Antibody variants against ribonuclease P protein component 4

Our target is ribonuclease P protein component 4 from the TACK group of archaea, part of the enzyme that trims precursor tRNA. Its sequence is: MPSGHIHDMKEVREIAERNIRELLDLALKIFHKDRELARRYVDMAFRIAMKTRTRIPKEYKRLVCRKCRNLLIPGVNCRVRLQPRREPHVVVTCLNCGRMVRYLIKRRRKSSMEPLTETKS

The site combines a largely hydrophobic patch of helix and loop, an arginine-bearing strand, and the C-terminal tail.

We start from this antibody Fv, numbered sequentially along each chain: VH: EVQLVQSGAEVKKPGESLKISCKGSGYLFNYFAIGWVRQMPGKGLEWMGMIYPVLDETRYSPSFQGQVTISADKSITTAYLQWSSLKASDTAMYYCARFPQPYVDNLNFPWGQGTLVTVSS VL: DIVMTQTPLSSPVTLGQPASISCRSSQSLLHSDGDTYLSWLQQRPGQPPRLLIYKVSTRESGVPDRFSGSGAGTDFTLKISRVEAEDVGVYYCMQNLQYPYTFGGGTKVEIK

All the structures and outcomes here are computed, so experiments might tell a different story.

We begin in CDR-H2 with heavy-chain V54I, which is predicted to make the antibody bind about as well as before. Valine rests against target L63, while the longer isoleucine meets target L28, and heavy-chain N106 picks up target L82. The rearrangement brings no clear gain, so the starting design remains the current lead.

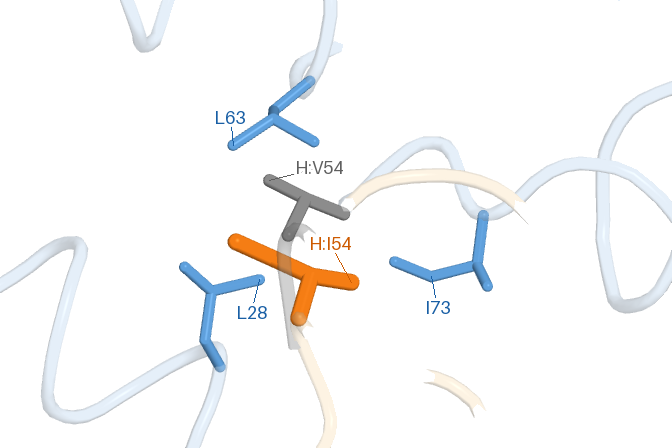
Heavy-chain V54I, with the old side chain in gray, the new one in orange, and target L28, L63 and I73 in blue. Only one of the repeated predictions is pictured each time, with dashes for its possible hydrogen bonds; a bond that most other predictions lack is treated as absent in the text.

In CDR-H3, heavy-chain D105H is expected to make the binder stick less tightly. Aspartate forms a salt bridge with target R81 and a backbone hydrogen bond with target V80. Histidine gives no reliable pose, so we cannot say which contacts survive.

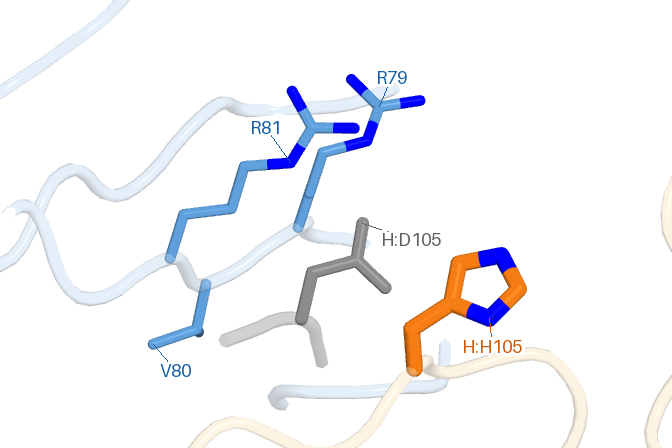
Heavy-chain D105H laid onto the earlier design's pose, with target R79, V80 and R81.

Under heavy-chain L28I, in CDR-H1, the modelled interaction is essentially unaffected. Isoleucine keeps leucine's contact with target R62 and adds target L116. Nearby, heavy-chain Y31 trades its hydrogen bond to target E59 for contact with target P74. We keep the leucine.

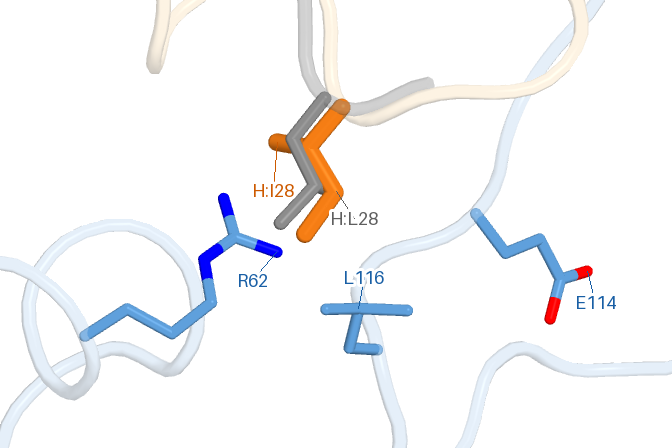
Heavy-chain L28I with target R62, E114 and L116.

If we make heavy-chain Y31V, in the same loop, the antibody is predicted to bind less strongly. Tyrosine lies against target R62 and L63 and hydrogen bonds to the backbone of target E59. Valine may be too small to replace it, though this variant cannot be placed with confidence.

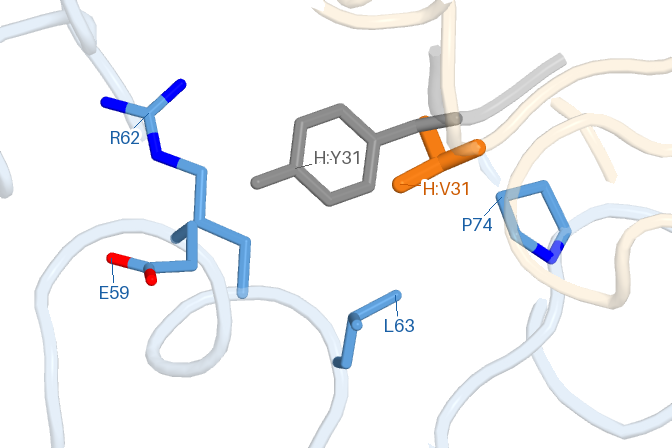
Heavy-chain Y31V laid onto the earlier design's pose, with target E59, R62, L63 and P74.

Heavy-chain P102K, in CDR-H3, makes for better predicted binding. Proline and lysine both only graze target G75, but heavy-chain D105 gains a salt bridge to target R79, and heavy-chain N106 now touches target L82 and hydrogen bonds to its backbone. Perhaps removing the rigid proline lets the loop settle along the strand. This variant becomes the current lead.

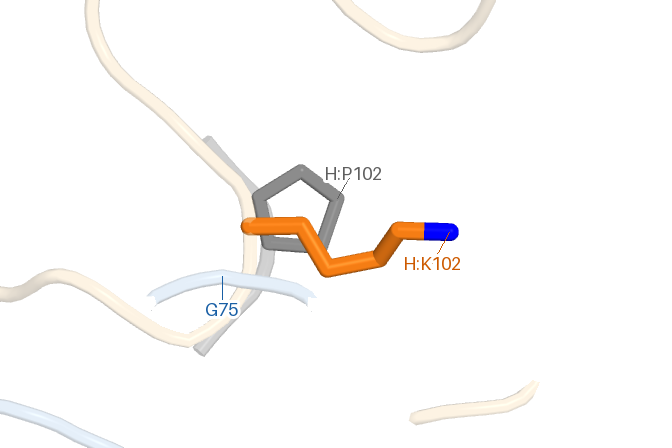
Heavy-chain P102K with target G75.

Put simply, heavy-chain D105M makes this new lead stick less tightly in the prediction. Methionine keeps the backbone bond to target V80 and still leans on target R81, but the salt bridges to target R79 and R81 go, as does a backbone bond to target L82. A new hydrogen bond from heavy-chain Q101 to target P74 apparently does not compensate.

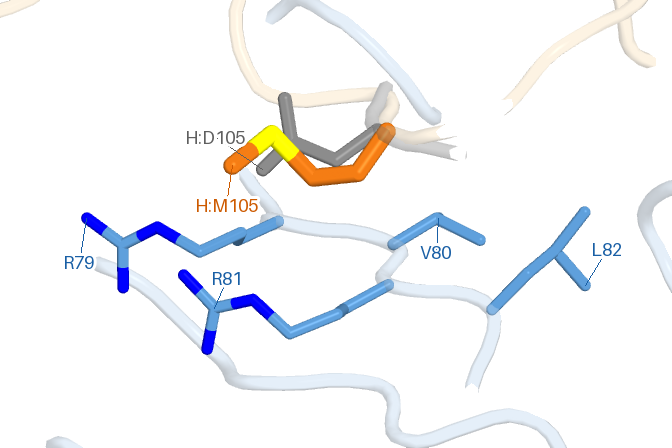
Heavy-chain D105M with target R79, V80, R81 and L82.

Under heavy-chain L28F+D105E, the computed interaction is about the same. Phenylalanine sits against target R62 and L116, where leucine only skimmed R62. Glutamate preserves aspartate's salt bridges and backbone bonds, while heavy-chain Y31 again loses its bond to target E59. We cannot separate the mutations' effects, and neither is kept.

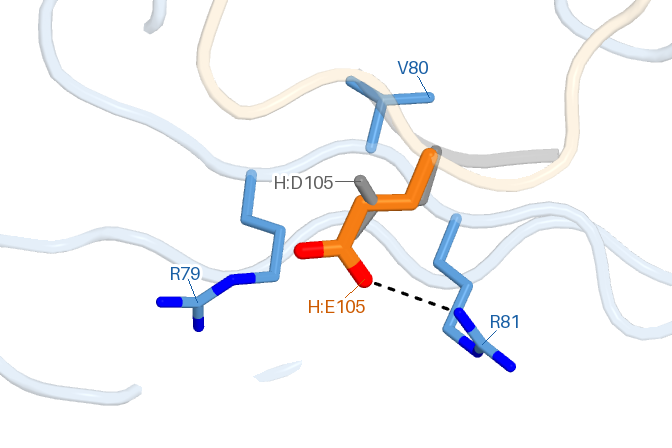
Heavy-chain D105E with target R79, V80 and R81.

With heavy-chain Y52F, in CDR-H2, the antibody is expected to bind less strongly. Tyrosine presses against target I73 and hydrogen bonds to the backbone of target P74. Phenylalanine holds no lasting contact, and the pose shifts. Since only the hydroxyl is missing, that group probably anchors the ring.

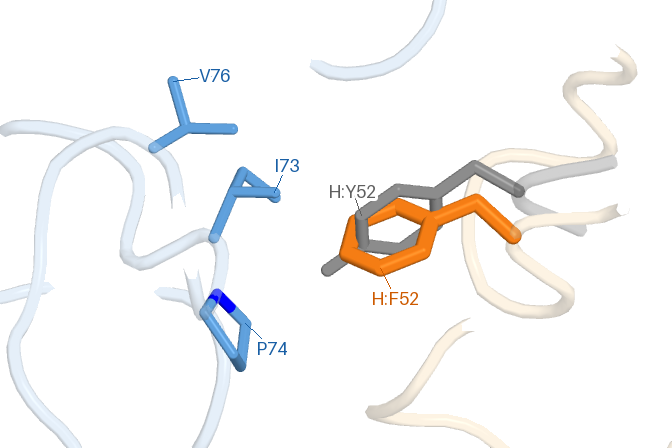
Heavy-chain Y52F with target I73, P74 and V76.

Heavy-chain D105Y makes little difference to predicted binding. The salt bridges disappear, but tyrosine lies against target R79 and R81 and retains the backbone bonds to target V80 and L82. This suggests that packing can stand in for charge here. The current lead keeps its aspartate.

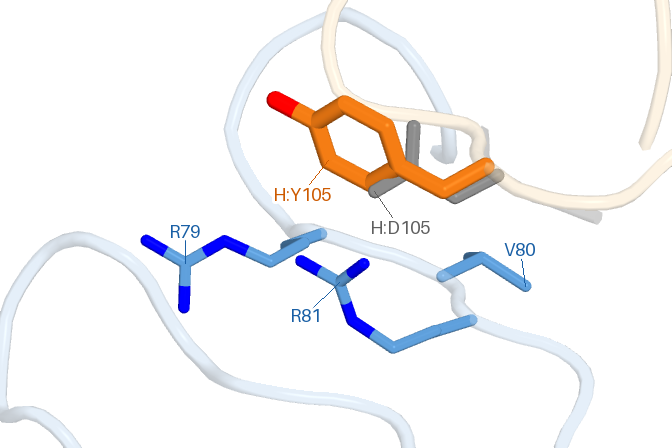
Heavy-chain D105Y with target R79, V80 and R81.

Heavy-chain Y103E, also in CDR-H3, is predicted to make the binder stick far less tightly. Tyrosine nestles against target G75, R79 and L95 while its backbone pairs with target V80. Glutamate yields no dependable pose. A negative charge might seem suited to the arginine, but it probably cannot replace the ring's broad surface.

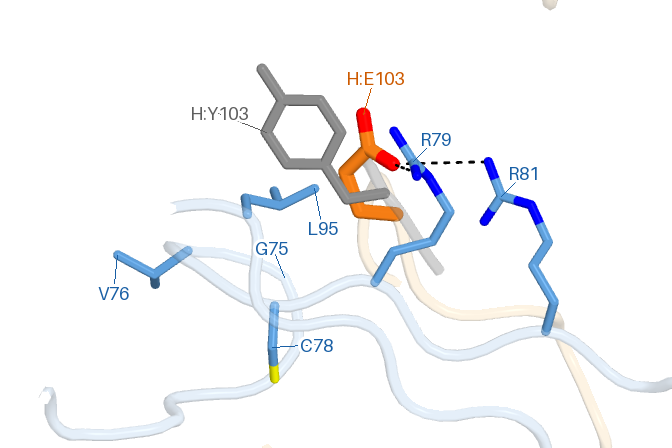
Heavy-chain Y103E with target G75, V76, C78, R79, R81 and L95.

Under heavy-chain Y31V, now in the presence of P102K, the modelled interaction is disfavoured. Valine touches target L63 and P74, but the bond to target E59 is lost, along with the salt bridge from heavy-chain D105 to target R79. Other variants shed the E59 bond without a net cost, so the missing ring may matter more.

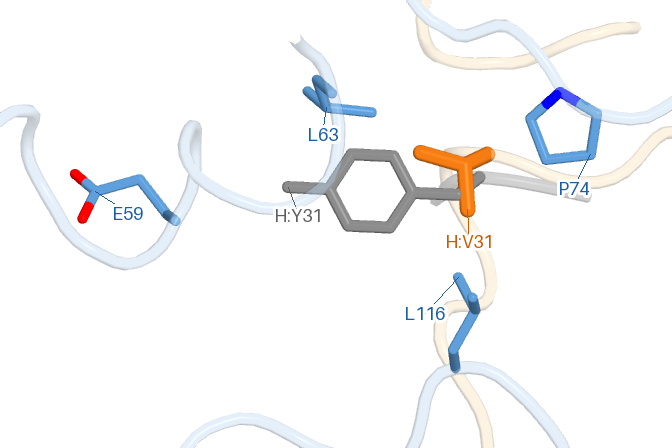
Heavy-chain Y31V with target E59, L63, P74 and L116.

If we introduce heavy-chain L55I, in CDR-H2, the antibody is predicted to bind more strongly. Both side chains rest on target F31 and I73, so the contacts do not explain the gain, although isoleucine's branching may fit this hydrophobic patch more snugly. The current lead now carries L55I+P102K.

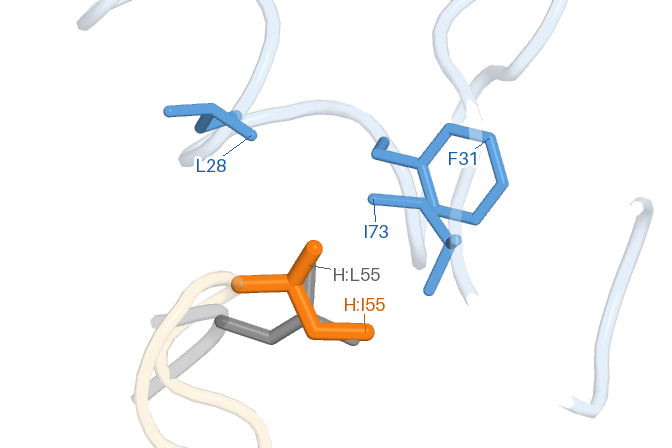
Heavy-chain L55I with target L28, F31 and I73.

Heavy-chain Y103D+V104L makes predicted binding far worse. It replaces both the tyrosine lying along the target strand and the valine touching target P74, and no trustworthy pose emerges. The earlier Y103E result makes the lost ring a suspect, but either mutation could contribute.

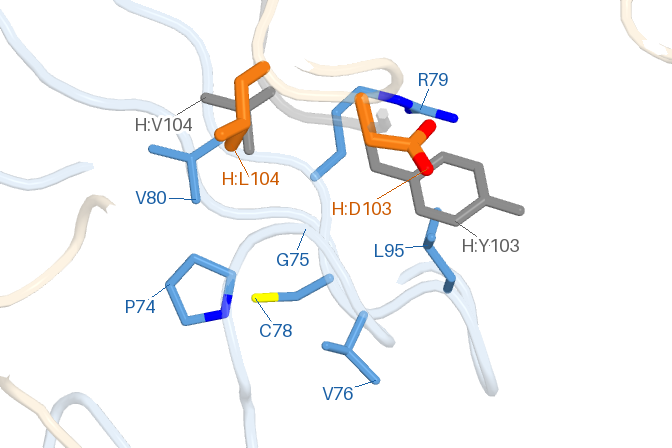
Heavy-chain Y103D+V104L with target P74, G75, V76, C78, R79, V80 and L95.

Heavy-chain I55F is expected to make the antibody stick much less tightly. Phenylalanine keeps target F31 and I73 and adds target H32, while new contacts appear at P115 and E118 in the target's tail. These gains do not account for the drop. The ring may simply be too bulky for this spot.

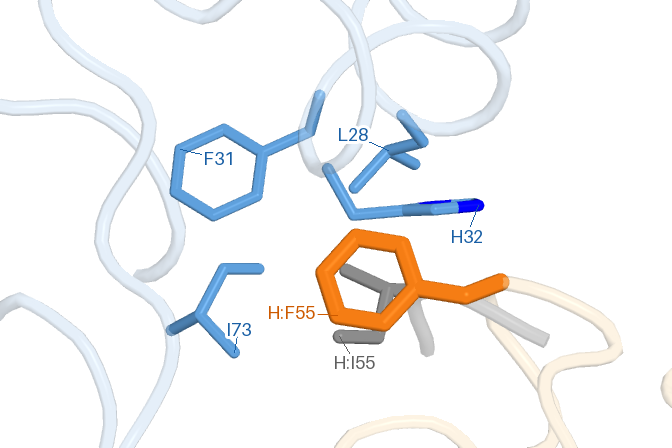
Heavy-chain I55F with target L28, F31, H32 and I73.

Under heavy-chain L28K, the computed interaction is largely unaffected. Leucine only brushes target R62, and lysine finds no stable partner, so there is presumably little to lose. The current lead stands.

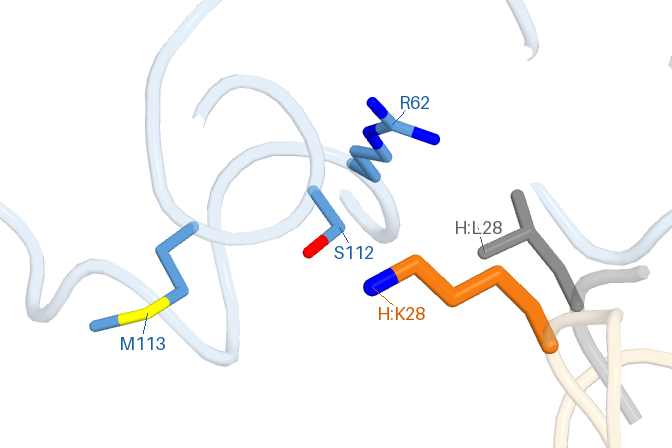
Heavy-chain L28K with target R62, S112 and M113.

With heavy-chain L28G+D105M, the antibody is predicted to bind more strongly. Glycine replaces that glancing contact with a hydrogen bond from its backbone to target T117. Methionine gives up the salt bridge to target R79, but lies along target R79 and R81 and keeps the backbone bond to target V80. D105M alone hurt an earlier lead, which hints at a role for glycine or the changed background, but L28G is never tested alone. We keep both mutations.

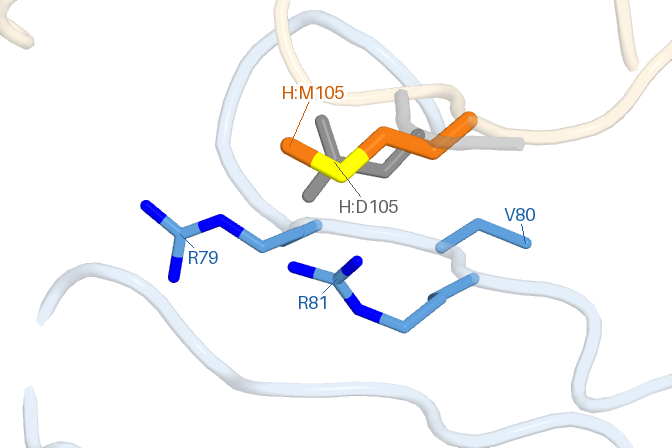
Heavy-chain D105M with target R79, V80 and R81.

The best design overall therefore carries heavy-chain L28G+L55I+P102K+D105M. It is predicted to bind far better than the start, with moderate confidence in the modelled interface. Its sequence is: VH: EVQLVQSGAEVKKPGESLKISCKGSGYGFNYFAIGWVRQMPGKGLEWMGMIYPVIDETRYSPSFQGQVTISADKSITTAYLQWSSLKASDTAMYYCARFPQKYVMNLNFPWGQGTLVTVSS VL: DIVMTQTPLSSPVTLGQPASISCRSSQSLLHSDGDTYLSWLQQRPGQPPRLLIYKVSTRESGVPDRFSGSGAGTDFTLKISRVEAEDVGVYYCMQNLQYPYTFGGGTKVEIK

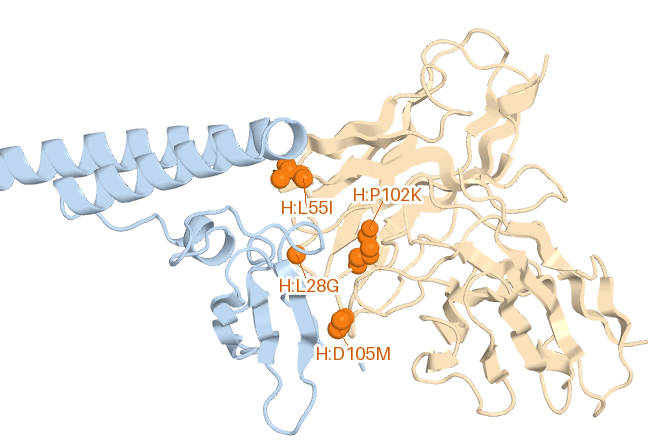
The final complex, with the target in pale blue, the binder in pale orange, and side chains that differ from the start as orange spheres.

So what does this target want? The predictions favor an interface carried by heavy-chain tyrosines: Y31 against target L63 and the tail, Y52 bonded to the backbone of target P74, and Y103 against target G75, R79 and L95. At heavy-chain 55, they favor compact, branched isoleucine on target F31 and I73.

Along the target strand, they favor backbone pairing with V80 and lysine over proline at heavy-chain 102. Heavy-chain 105 can meet the target's arginines through charge or packing, depending on the rest of the design. Heavy-chain 28 tolerates varied side chains, with glycine favored in combination with methionine at 105.

The predicted liabilities on the heavy chain are an acid at 103, phenylalanine at 55, valine at 31, histidine at 105, and loss of the hydroxyl at 52.